# Side-chain choices in a minibinder for ribosomal RNA small subunit methyltransferase G

The binder covers a mixed surface on bacterial ribosomal RNA small subunit methyltransferase G. Helices there present a tryptophan among lysines, arginines and small residues, while neighbouring strands and loops offer isoleucines, histidines and a second tryptophan. None of these binders has been made or tested; all structures and outcomes are computed.

Target sequence: MHLNGRRVSRETQERLEHFVALFQKWARSINLTAPSTLDDAWNRHIADSAQIFQLQPAPFIWVDLGSGGGFPGVVTAILLAELGDGWVHLIESNHKKAAFLRTALRETGGRGSIHAIRIEDAPSIVENCDFVSARALADLGRLLAYVEPWALRNADLRAYFHKGRDYRAEIEKAHGGWGFDLLEHKSAVEQDSVVLEIFNLQRVA

Starting binder, 82 residues: MLIVDPAAYLEEGEGKVDPYAVRLPTPDGRPLTLDDVRAHLQAVLDEVANDDDEDFSDEDREAVLASTREAFAPVIAYLEAQ

Folding the sequences together gives this model.
């Protein structure tokens, strides 16, 4: 199997397929994603999620904010399992979604933990990480506020956010309260979507 | 008091594994007790049982309740043995 032009093992492919089967089983009842794109959503969601990990394809410690249906957090956990090291902390306060995520990690062997808490409380629980990811969670300014406690503890921290077509306006607005360096990575699967890589984060006085 | 999934605190070899285990103090710095874990489990079970989302079927509600109990069972057993 190839994800974004990179090979994954047969075992990793089977784990990703198993995750998708679990997602489909649970999705209708616990509101994981819109049903209208199930077949298309799999190829796109898996590839999008893998793109974030593939920017840092080594055994690091991740925090995934608002993990929802496990994109990217569970995909990252499965890819780390292929490496045999690293870890992802999935932050999801909805107990129905947290139960799904626990089942998904258990059945796929993904390397990660689920923390069923509010994002604001996560830095008190997960003290240190190398990277933070989020998809479809909040505007950029709010995401930066969630990340700030980890950035204060780790000057090398990088955050990775999926953003849609309005991301440039969000960047301009965020600079009203925040200083940061930025790299834009075109989405591998959606036109006009990007992954924002943010580092050197600081609050503007 | 911060409420966290207590299963994430089990050390390697105690039934659940988190090689980067995070040990949570309570907000007042005291160790997590069996009563704390049971109270948190019950609060989660009550929230799921009382969820009024019309798309949340009875079958899936029971599955979420069962999964939640399964996640807490090793931590409760560990604490009971202390």
């Amino acid at each position: 199997m190839h994800l974004n032009g990179r090979r994954v093992s047969r075992e990793t492919q089977e784990r990703l397929e198993h995750f998708v089967a679990l997602f489909q089983k649970w999705a209708r009842s616990i509101n994981l994603t819109a049903p209208s794109t199930l077949d298309d959503a799999w190829n796109r969601h898996i590839a999008d999620s893998a793109q974030i990990f593939q920017l840092q394809p080594a055994p690091f410690i991740w925090v995934d904010l608002g993990s929802g249906g496990g994109f990217p957090g569970v995909v990252t956990a499965i890819l780390l399992a292929e490496l045999g090291d690293g870890w992802v902390h999935l932050i999801e306060s909805n107990h129905k979604k947290a139960a799904f995520l626990r089942t998904a990690l258990r059945e796929t062997g993904g390397r990660g933990s689920i923390h069923a808490i509010r994002i604001e409380d996560a830095p008190s629980i997960v003290e240190n990480c190398d990277f933070v990811s989020a998809r479809a969670l909040a505007d950029l300014g709010r995401l930066l506020a969630y990340v700030e406690p980890w950035a204060l503890r780790n000057a090398d921290l990088r955050a990775y956010f999926h953003k849609g077509r309005d991301y440039r306006a969000e960047i301009e607005k965020a600079h009203g309260g925040w200083g940061f360096d930025l790299l834009e990575h075109k989405s591998a699967v959606e036109q006009d979507s990007v992954v924002l890589e943010i580092f050197n984060l600081q609050r503007v006085a | 008091m911060l409420i966290v999934d207590p299963a994430a605190y089990l050390e390697e070899g105690e039934g659940k594994v988190d090689p980067y285990a995070v040990r949570l103090p309570t907000p007042d710095g005291r160790p997590l007790t069996l009563d704390d874990v049971r109270a948190h489990l019950q609060a989660v079970l009550d929230e799921v049982a009382n969820d009024d989302d019309e798309d949340f079927s009875d079958e899936d509600r029971e599955a979420v309740l069962a999964s939640t109990r399964e996640a807490f069972a090793p931590v409760i057993a560990y604490l009971e043995a202390q």

The binder's third helix lies against target Trp26, Ser29 and the stretch from Lys96 to Arg106. Its second helix meets target His95, and its N-terminal region reaches target Trp87, Ile117 and Ile125. Every substitution below is in the binder, and each variant is built on the best design so far.

## 1. Leu2Lys/Val22Met/Val44Leu

Binder Leu2, in a loop, has no lasting contact with the target. Val22 in the first helix rests on target Ile125, and Val44 in the second on target His95. With these substitutions in place, the binder is predicted to underperform the starting design by a wide margin.

No reliable bound arrangement emerges, so there are no new contacts to interpret, and no one substitution can be blamed. The starting design stays.

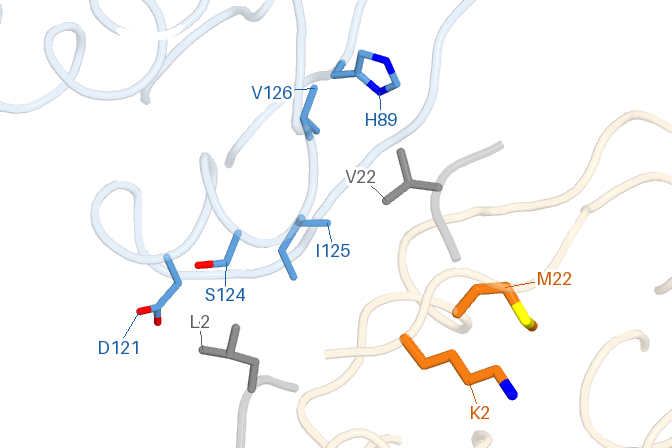
Val22Met and Leu2Lys laid onto the earlier pose near target His89, Asp121 and Ile125, with old side chains gray, new ones orange and target residues blue. Here and below, any dashes link polar atoms that lie close in one sampled model; the text counts only contacts that most of the models share.

## 2. Ser67Val

Binder Ser67, in the third helix, hydrogen-bonds to target Thr103. With Ser67Val in place, predicted binding rises, and the substitution is carried forward.

Valine gives up the hydrogen bond and sits against target Ala99 and Arg102. Elsewhere, the backbone of binder Asp55 gains a hydrogen bond to target Ser29. Alanine's methyl group and arginine's carbon stem plausibly suit a small nonpolar neighbour, at least in this version of the binder.

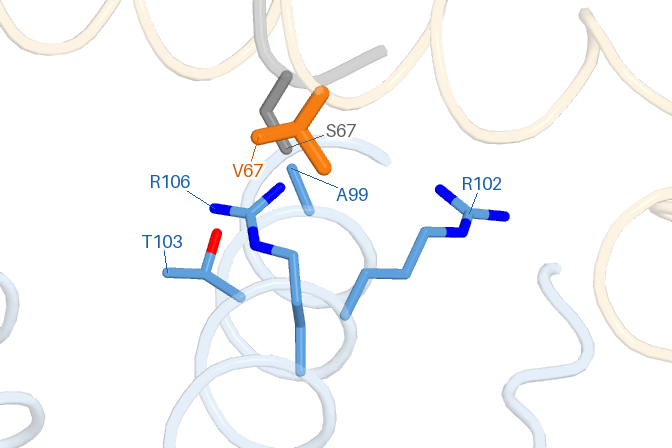
Ser67Val beside target Ala99, Arg102, Thr103 and Arg106.

## 3. Val44His

Binder Val44 leans from the second helix onto target His95. The Val44His form is predicted to grip the target much less tightly than the best design so far, so valine stays.

The binder can no longer be placed with confidence. A polar ring may disturb local packing or the binder's own fold, but there are no contacts to confirm either idea.

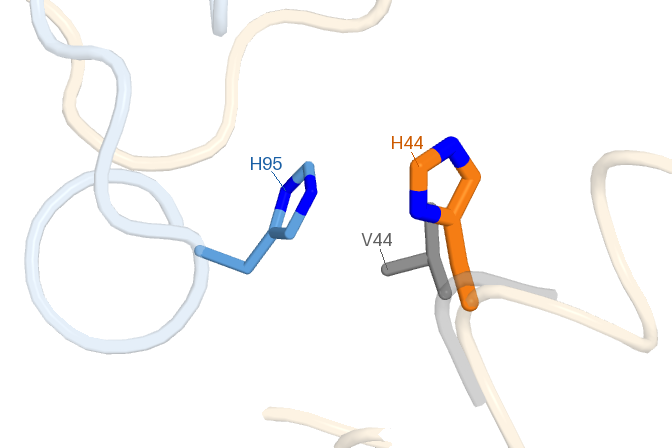
Val44His laid onto the earlier pose, beside target His95.

## 4. Asp55Gln

Binder Asp55, in the loop before the third helix, hydrogen-bonds to target Ser29 through its backbone. When Asp55Gln is applied, binding is expected to persist essentially unchanged.

Glutamine makes the same bond. A contact made by the main chain need not depend on the side chain, which probably explains the tolerance. Asp55 is retained.

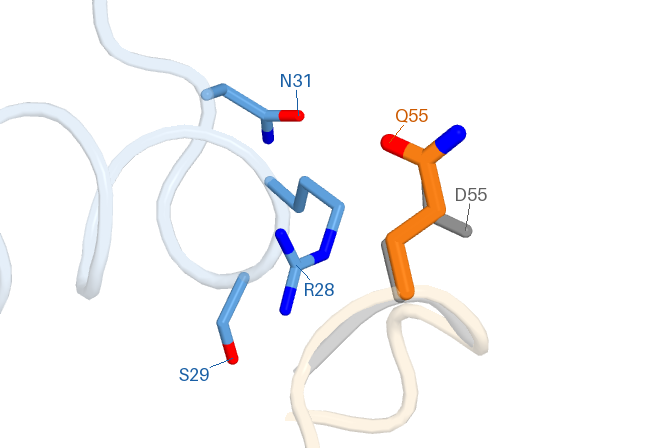
Asp55Gln beside target Arg28, Ser29 and Asn31.

## 5. Asp60Ile

Binder Asp60, in the third helix, lies against target Ser29 and hydrogen-bonds to it. With Asp60Ile in place, the binder is predicted to outperform the best design so far by a large margin, and it takes over that role.

Isoleucine touches target Lys25 and Trp26 as well as Ser29. The preceding binder loop also adjusts: Asp55 meets target Arg28, Phe56 trades target Ile30 for Ser29, Ser57 hydrogen-bonds to that same serine, and Asp51 stops packing against target Lys96. The likely lesson is that a tryptophan ring and a lysine's carbon chain favor a nonpolar partner over a carboxylate, which is costly to pull out of water.

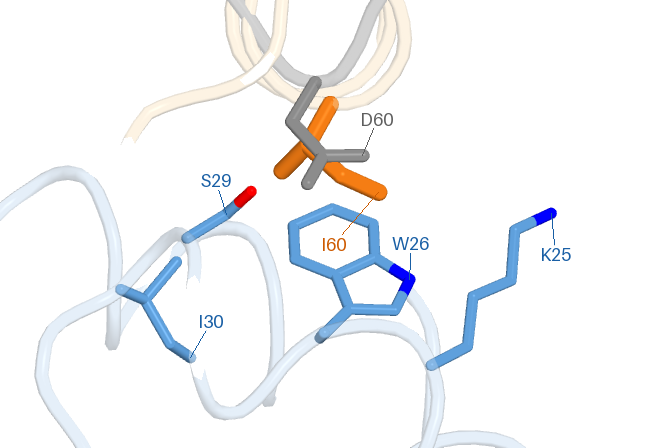
Asp60Ile beside target Lys25, Trp26, Ser29 and Ile30.

## 6. Val22Tyr

Binder Val22, in the first helix, contacts target Ile125. With Val22Tyr in place, computed binding stays about level.

Tyrosine finds no consistent partner on the target. Losing the valine's contact at so little cost suggests that it contributes little. The substitution is not kept.

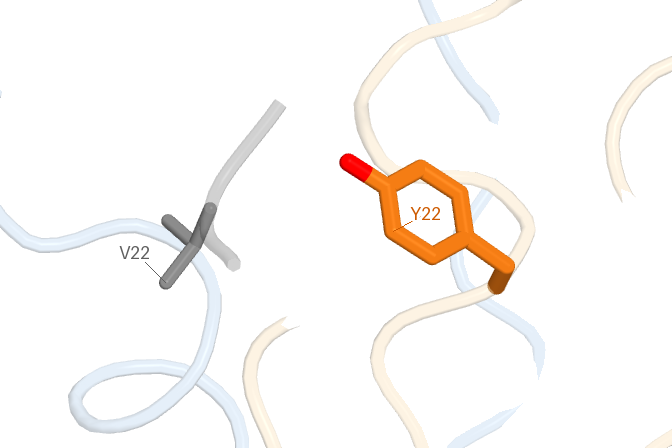
Val22Tyr with the old binder laid onto the new pose, and no target residue close enough to draw.

## 7. Tyr20Glu/Ile60Met/Val67Glu

Binder Tyr20, in the first helix, has no stable target contact at this stage. In the third helix, Ile60 covers target Lys25, Trp26 and Ser29, and Val67 covers target Ala99 and Arg102. The triply substituted form is predicted to grip the target more tightly, and all three substitutions are carried forward.

Glu20 remains without a partner, and Met60 keeps isoleucine's three. Glu67 preserves valine's packing and adds a salt bridge to target Arg106, which binder Glu70 relinquishes. Farther away, binder Ala7 reaches target His115, and binder Glu12 engages target Trp87 and His89, while the loop contacts from Asp55 to target Arg28 and from Phe56 to target Ser29 lapse. The gain could come from methionine's flexibility, the new salt bridge or the distant contacts; this variant cannot separate them.

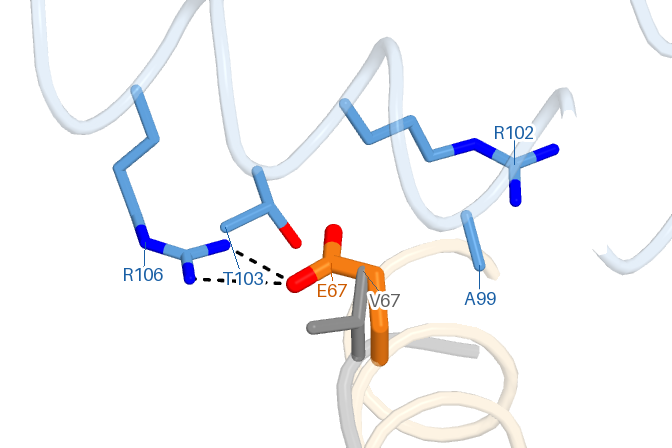
Val67Glu beside target Ala99, Arg102, Thr103 and Arg106.

## 8. Gly13Ala

Binder Gly13, in the N-terminal loop, only grazes target Trp87. When Gly13Ala is applied, the modelled hold on the target weakens, so glycine stays.

Alanine makes no lasting contact. Binder Ala63 leaves target Trp26, although Glu67 gains a salt bridge to target Arg102. Glycine permits backbone angles that other residues disfavor, so the cost may lie in the loop's shape.

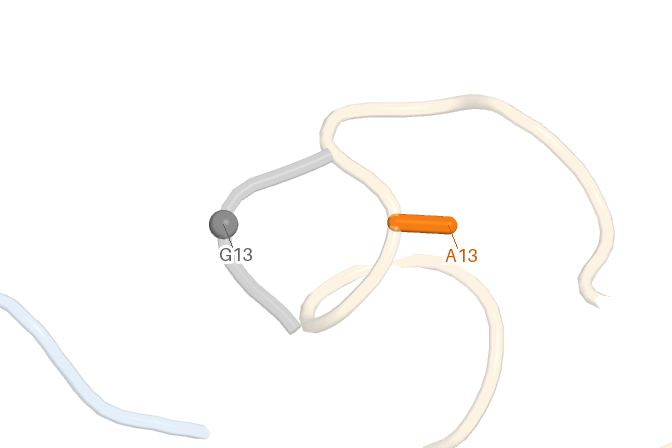
Gly13Ala with the old binder laid onto the new pose, and no target residue within drawing range.

## 9. Phe56Leu/Met60Asp/Val64Ala

Binder Phe56, in a loop, rests on target Ile30 and Lys96. In the third helix, Met60 meets target Lys25, Trp26 and Ser29, while Val64 meets target Trp26, Lys96 and Ala99. With these substitutions in place, the binder is predicted to fall far short of the best design so far, which stands.

Leu56 touches target Ser29 and Lys96, but Asp60 and Ala64 merely brush the surface around Trp26. The binder loop also loses hydrogen bonds to target Ser29 and Asn31, and new contacts with target His95 and Thr103 do not compensate. Thinner nonpolar cover over Trp26 is a likely cause, consistent with variant 5, though each substitution's share is unknown.

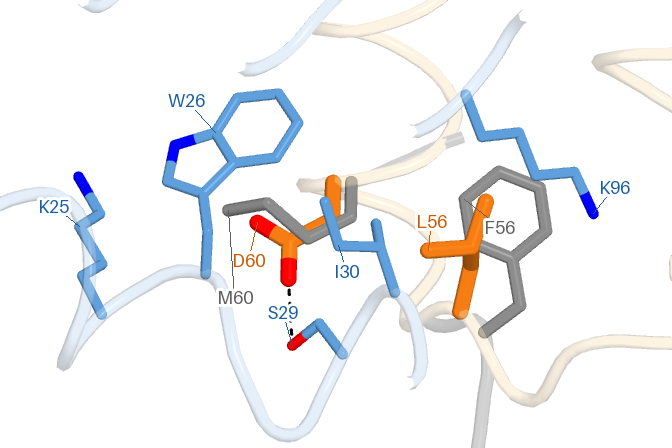
Phe56Leu and Met60Asp beside target Lys25, Trp26, Ser29, Ile30 and Lys96.

## 10. Glu47Arg

Binder Glu47, in the second helix, makes only glancing contact with target His95. With Glu47Arg in place, predicted binding falls, and glutamate is retained.

Arginine does hydrogen-bond to His95, so the contacts alone do not explain the decline. One possibility is that positive charge is unwelcome near a helix bearing target Lys96 and other basic residues.

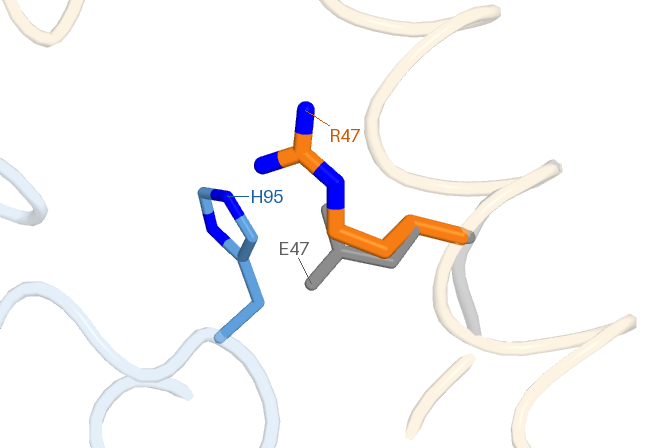
Glu47Arg beside target His95.

## 11. Ile3Lys/Val44Tyr/Met60Phe

Binder Ile3, in the N-terminal loop, lies on target Asp121 and Ile125. From their helices, Val44 contacts target His95, and Met60 contacts target Lys25, Trp26 and Ser29. The substituted form is predicted to grip about as tightly as the best design so far, and it is not adopted.

Lys3 has no regular partner, Tyr44 spans target His95 and Ala116, and Phe60 occupies methionine's patch. Binder Ala8 picks up target Ile125, while Ser57 loses its bond to target Ser29. Gains and losses may cancel. Since tyrosine is accommodated here, size alone probably does not explain the result with histidine at position 44.

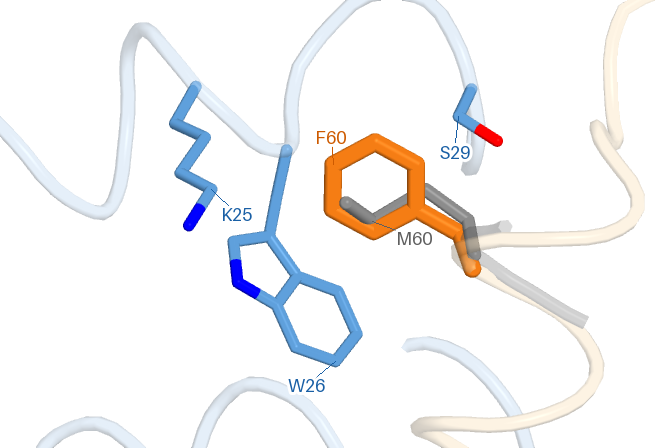
Met60Phe beside target Lys25, Trp26 and Ser29.

## 12. Asp5Thr

Binder Asp5, in the N-terminal loop, hydrogen-bonds to target His115 and nestles against it and Ile117. When Asp5Thr is applied, binding is expected to weaken, so aspartate stays.

Threonine only skims target residues Ile114 to Ile117. Binder Glu12 loses packing with target Trp87 and its bond to His89, and Ala63 leaves target Trp26, although Glu67 gains a bridge to target Arg102. Aspartate's bond may anchor the loop in a way that threonine's shorter reach cannot.

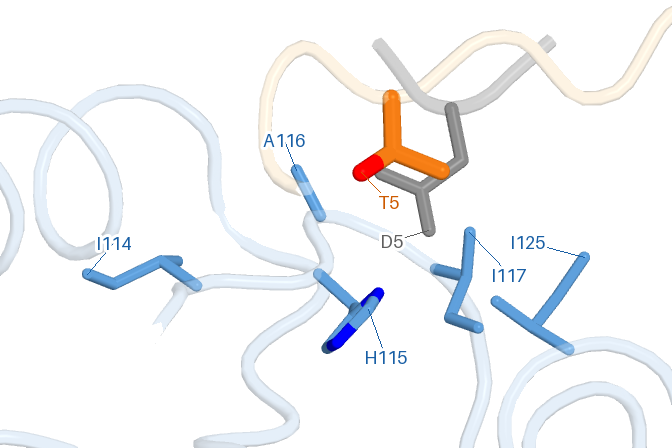
Asp5Thr beside target Ile114, His115, Ala116 and Ile117.

## 13. Glu67Ser

Binder Glu67, in the third helix, lies along target Ala99 and Arg102 and pairs with target Arg106. With Glu67Ser in place, the binder is predicted to roughly match the best design so far. Glu67 is kept.

Serine touches Ala99 and hydrogen-bonds to Arg102, while binder Glu70 resumes the salt bridge to Arg106. That handover probably cushions the change. Serine trails valine in variant 2 yet keeps pace with glutamate here, suggesting that this position's preference depends on the rest of the interface.

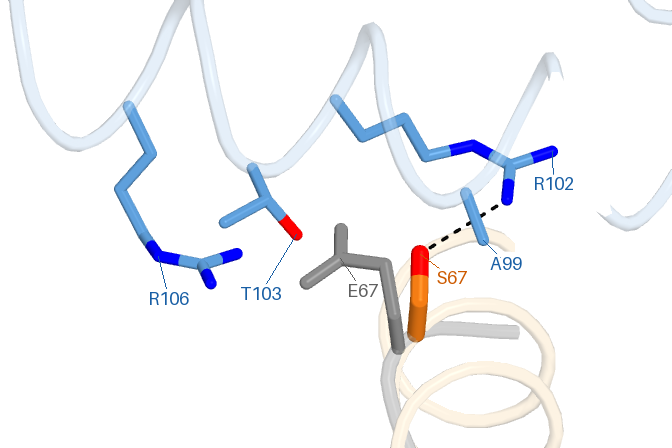
Glu67Ser beside target Ala99, Arg102, Thr103 and Arg106.

## 14. Ala7Leu/Gly15Ala/Pro27Lys

All three binder positions are in loops. Ala7 sits against target His115, whereas Gly15 and Pro27 have no persistent target contact. With these substitutions in place, computed binding falls, and none is kept.

Leu7 leaves His115 and just brushes target Arg102, Ala15 remains unengaged, and Lys27 forms a salt bridge with target Asp121. Among other shifts, binder Val4 and Asp5 meet target Ile125, Ile3 leaves target Asp121, and Glu12 loses its bond to target His89. The N-terminal loop seems to be displaced, whether by leucine's bulk or by altered backbone preferences.

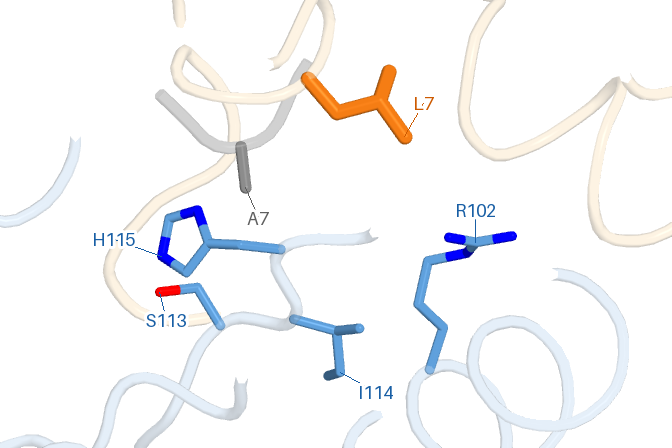
Ala7Leu beside target Arg102, Ser113, Ile114 and His115.

## 15. Asp5Gln/Ser57His/Ala71Tyr

Binder loop residues Asp5 and Ser57 hydrogen-bond to target His115 and Ser29, respectively, and Ala71 in the third helix abuts target Arg102. The substituted form is predicted to grip less tightly than the best design so far and is set aside.

Gln5 disengages, His57 scarcely reaches Ser29, and Tyr71 still meets Arg102. Binder Glu67 gains a bridge to that arginine, but Ala7 leaves target His115, and hydrogen bonds to target His89 and Asn31 disappear. Looser anchoring of both loops is a plausible cause, though the three effects cannot be separated.

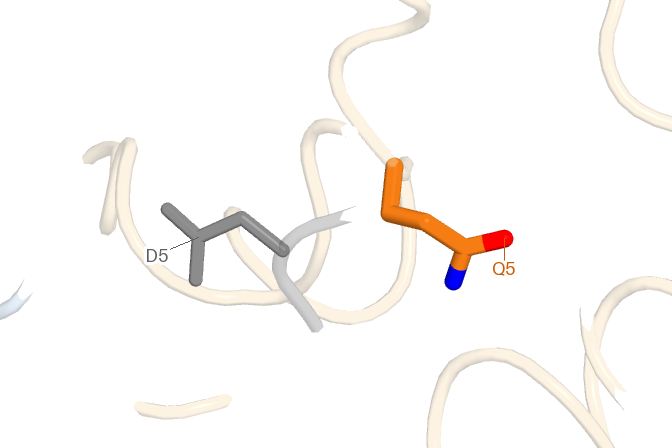
Asp5Gln with the old binder laid onto the new pose, and no target residue near enough to draw.

## What this target wants from a binder

The best design overall is variant 7, which differs from the start by Tyr20Glu/Asp60Met/Ser67Glu. It is predicted to bind far better than the start, with a confidently modelled interface.

Final binder: MLIVDPAAYLEEGEGKVDPEAVRLPTPDGRPLTLDDVRAHLQAVLDEVANDDDEDFSDEMREAVLAETREAFAPVIAYLEAQ

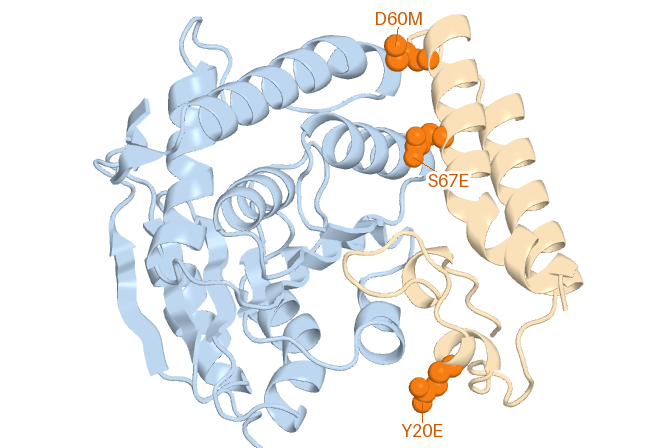
The final complex, with the target pale blue, the binder pale orange and the side chains that differ from the start as orange spheres.

Above all, the predictions favor a sizeable nonpolar side chain at binder position 60, facing target Lys25 and Trp26. Isoleucine has the direct evidence, while methionine and phenylalanine serve within combined substitutions. Binder Phe56 and Val64 extend this patch. Around it, binder Asp51 pairs with target Lys96, Asp53 bonds to target Asn31, and Ser57 bonds to target Ser29.

They also favor keeping the binder's N-terminal loop as it is, with Asp5 and a small Ala7 at target His115, Glu12 at target Trp87 and His89, and glycine at position 13. Valine at binder position 44 suits target His95. Position 67 is more permissive, and a glutamate at either 67 or 70 can pair with target Arg106. Positions 22 and 55 tolerate the single substitutions tried.

The predictions argue against aspartate at binder position 60, histidine at 44, arginine at 47, threonine at 5 and alanine at 13. They also caution against judging a substitution by one added hydrogen bond or salt bridge, since several variants gain one and still lose predicted affinity.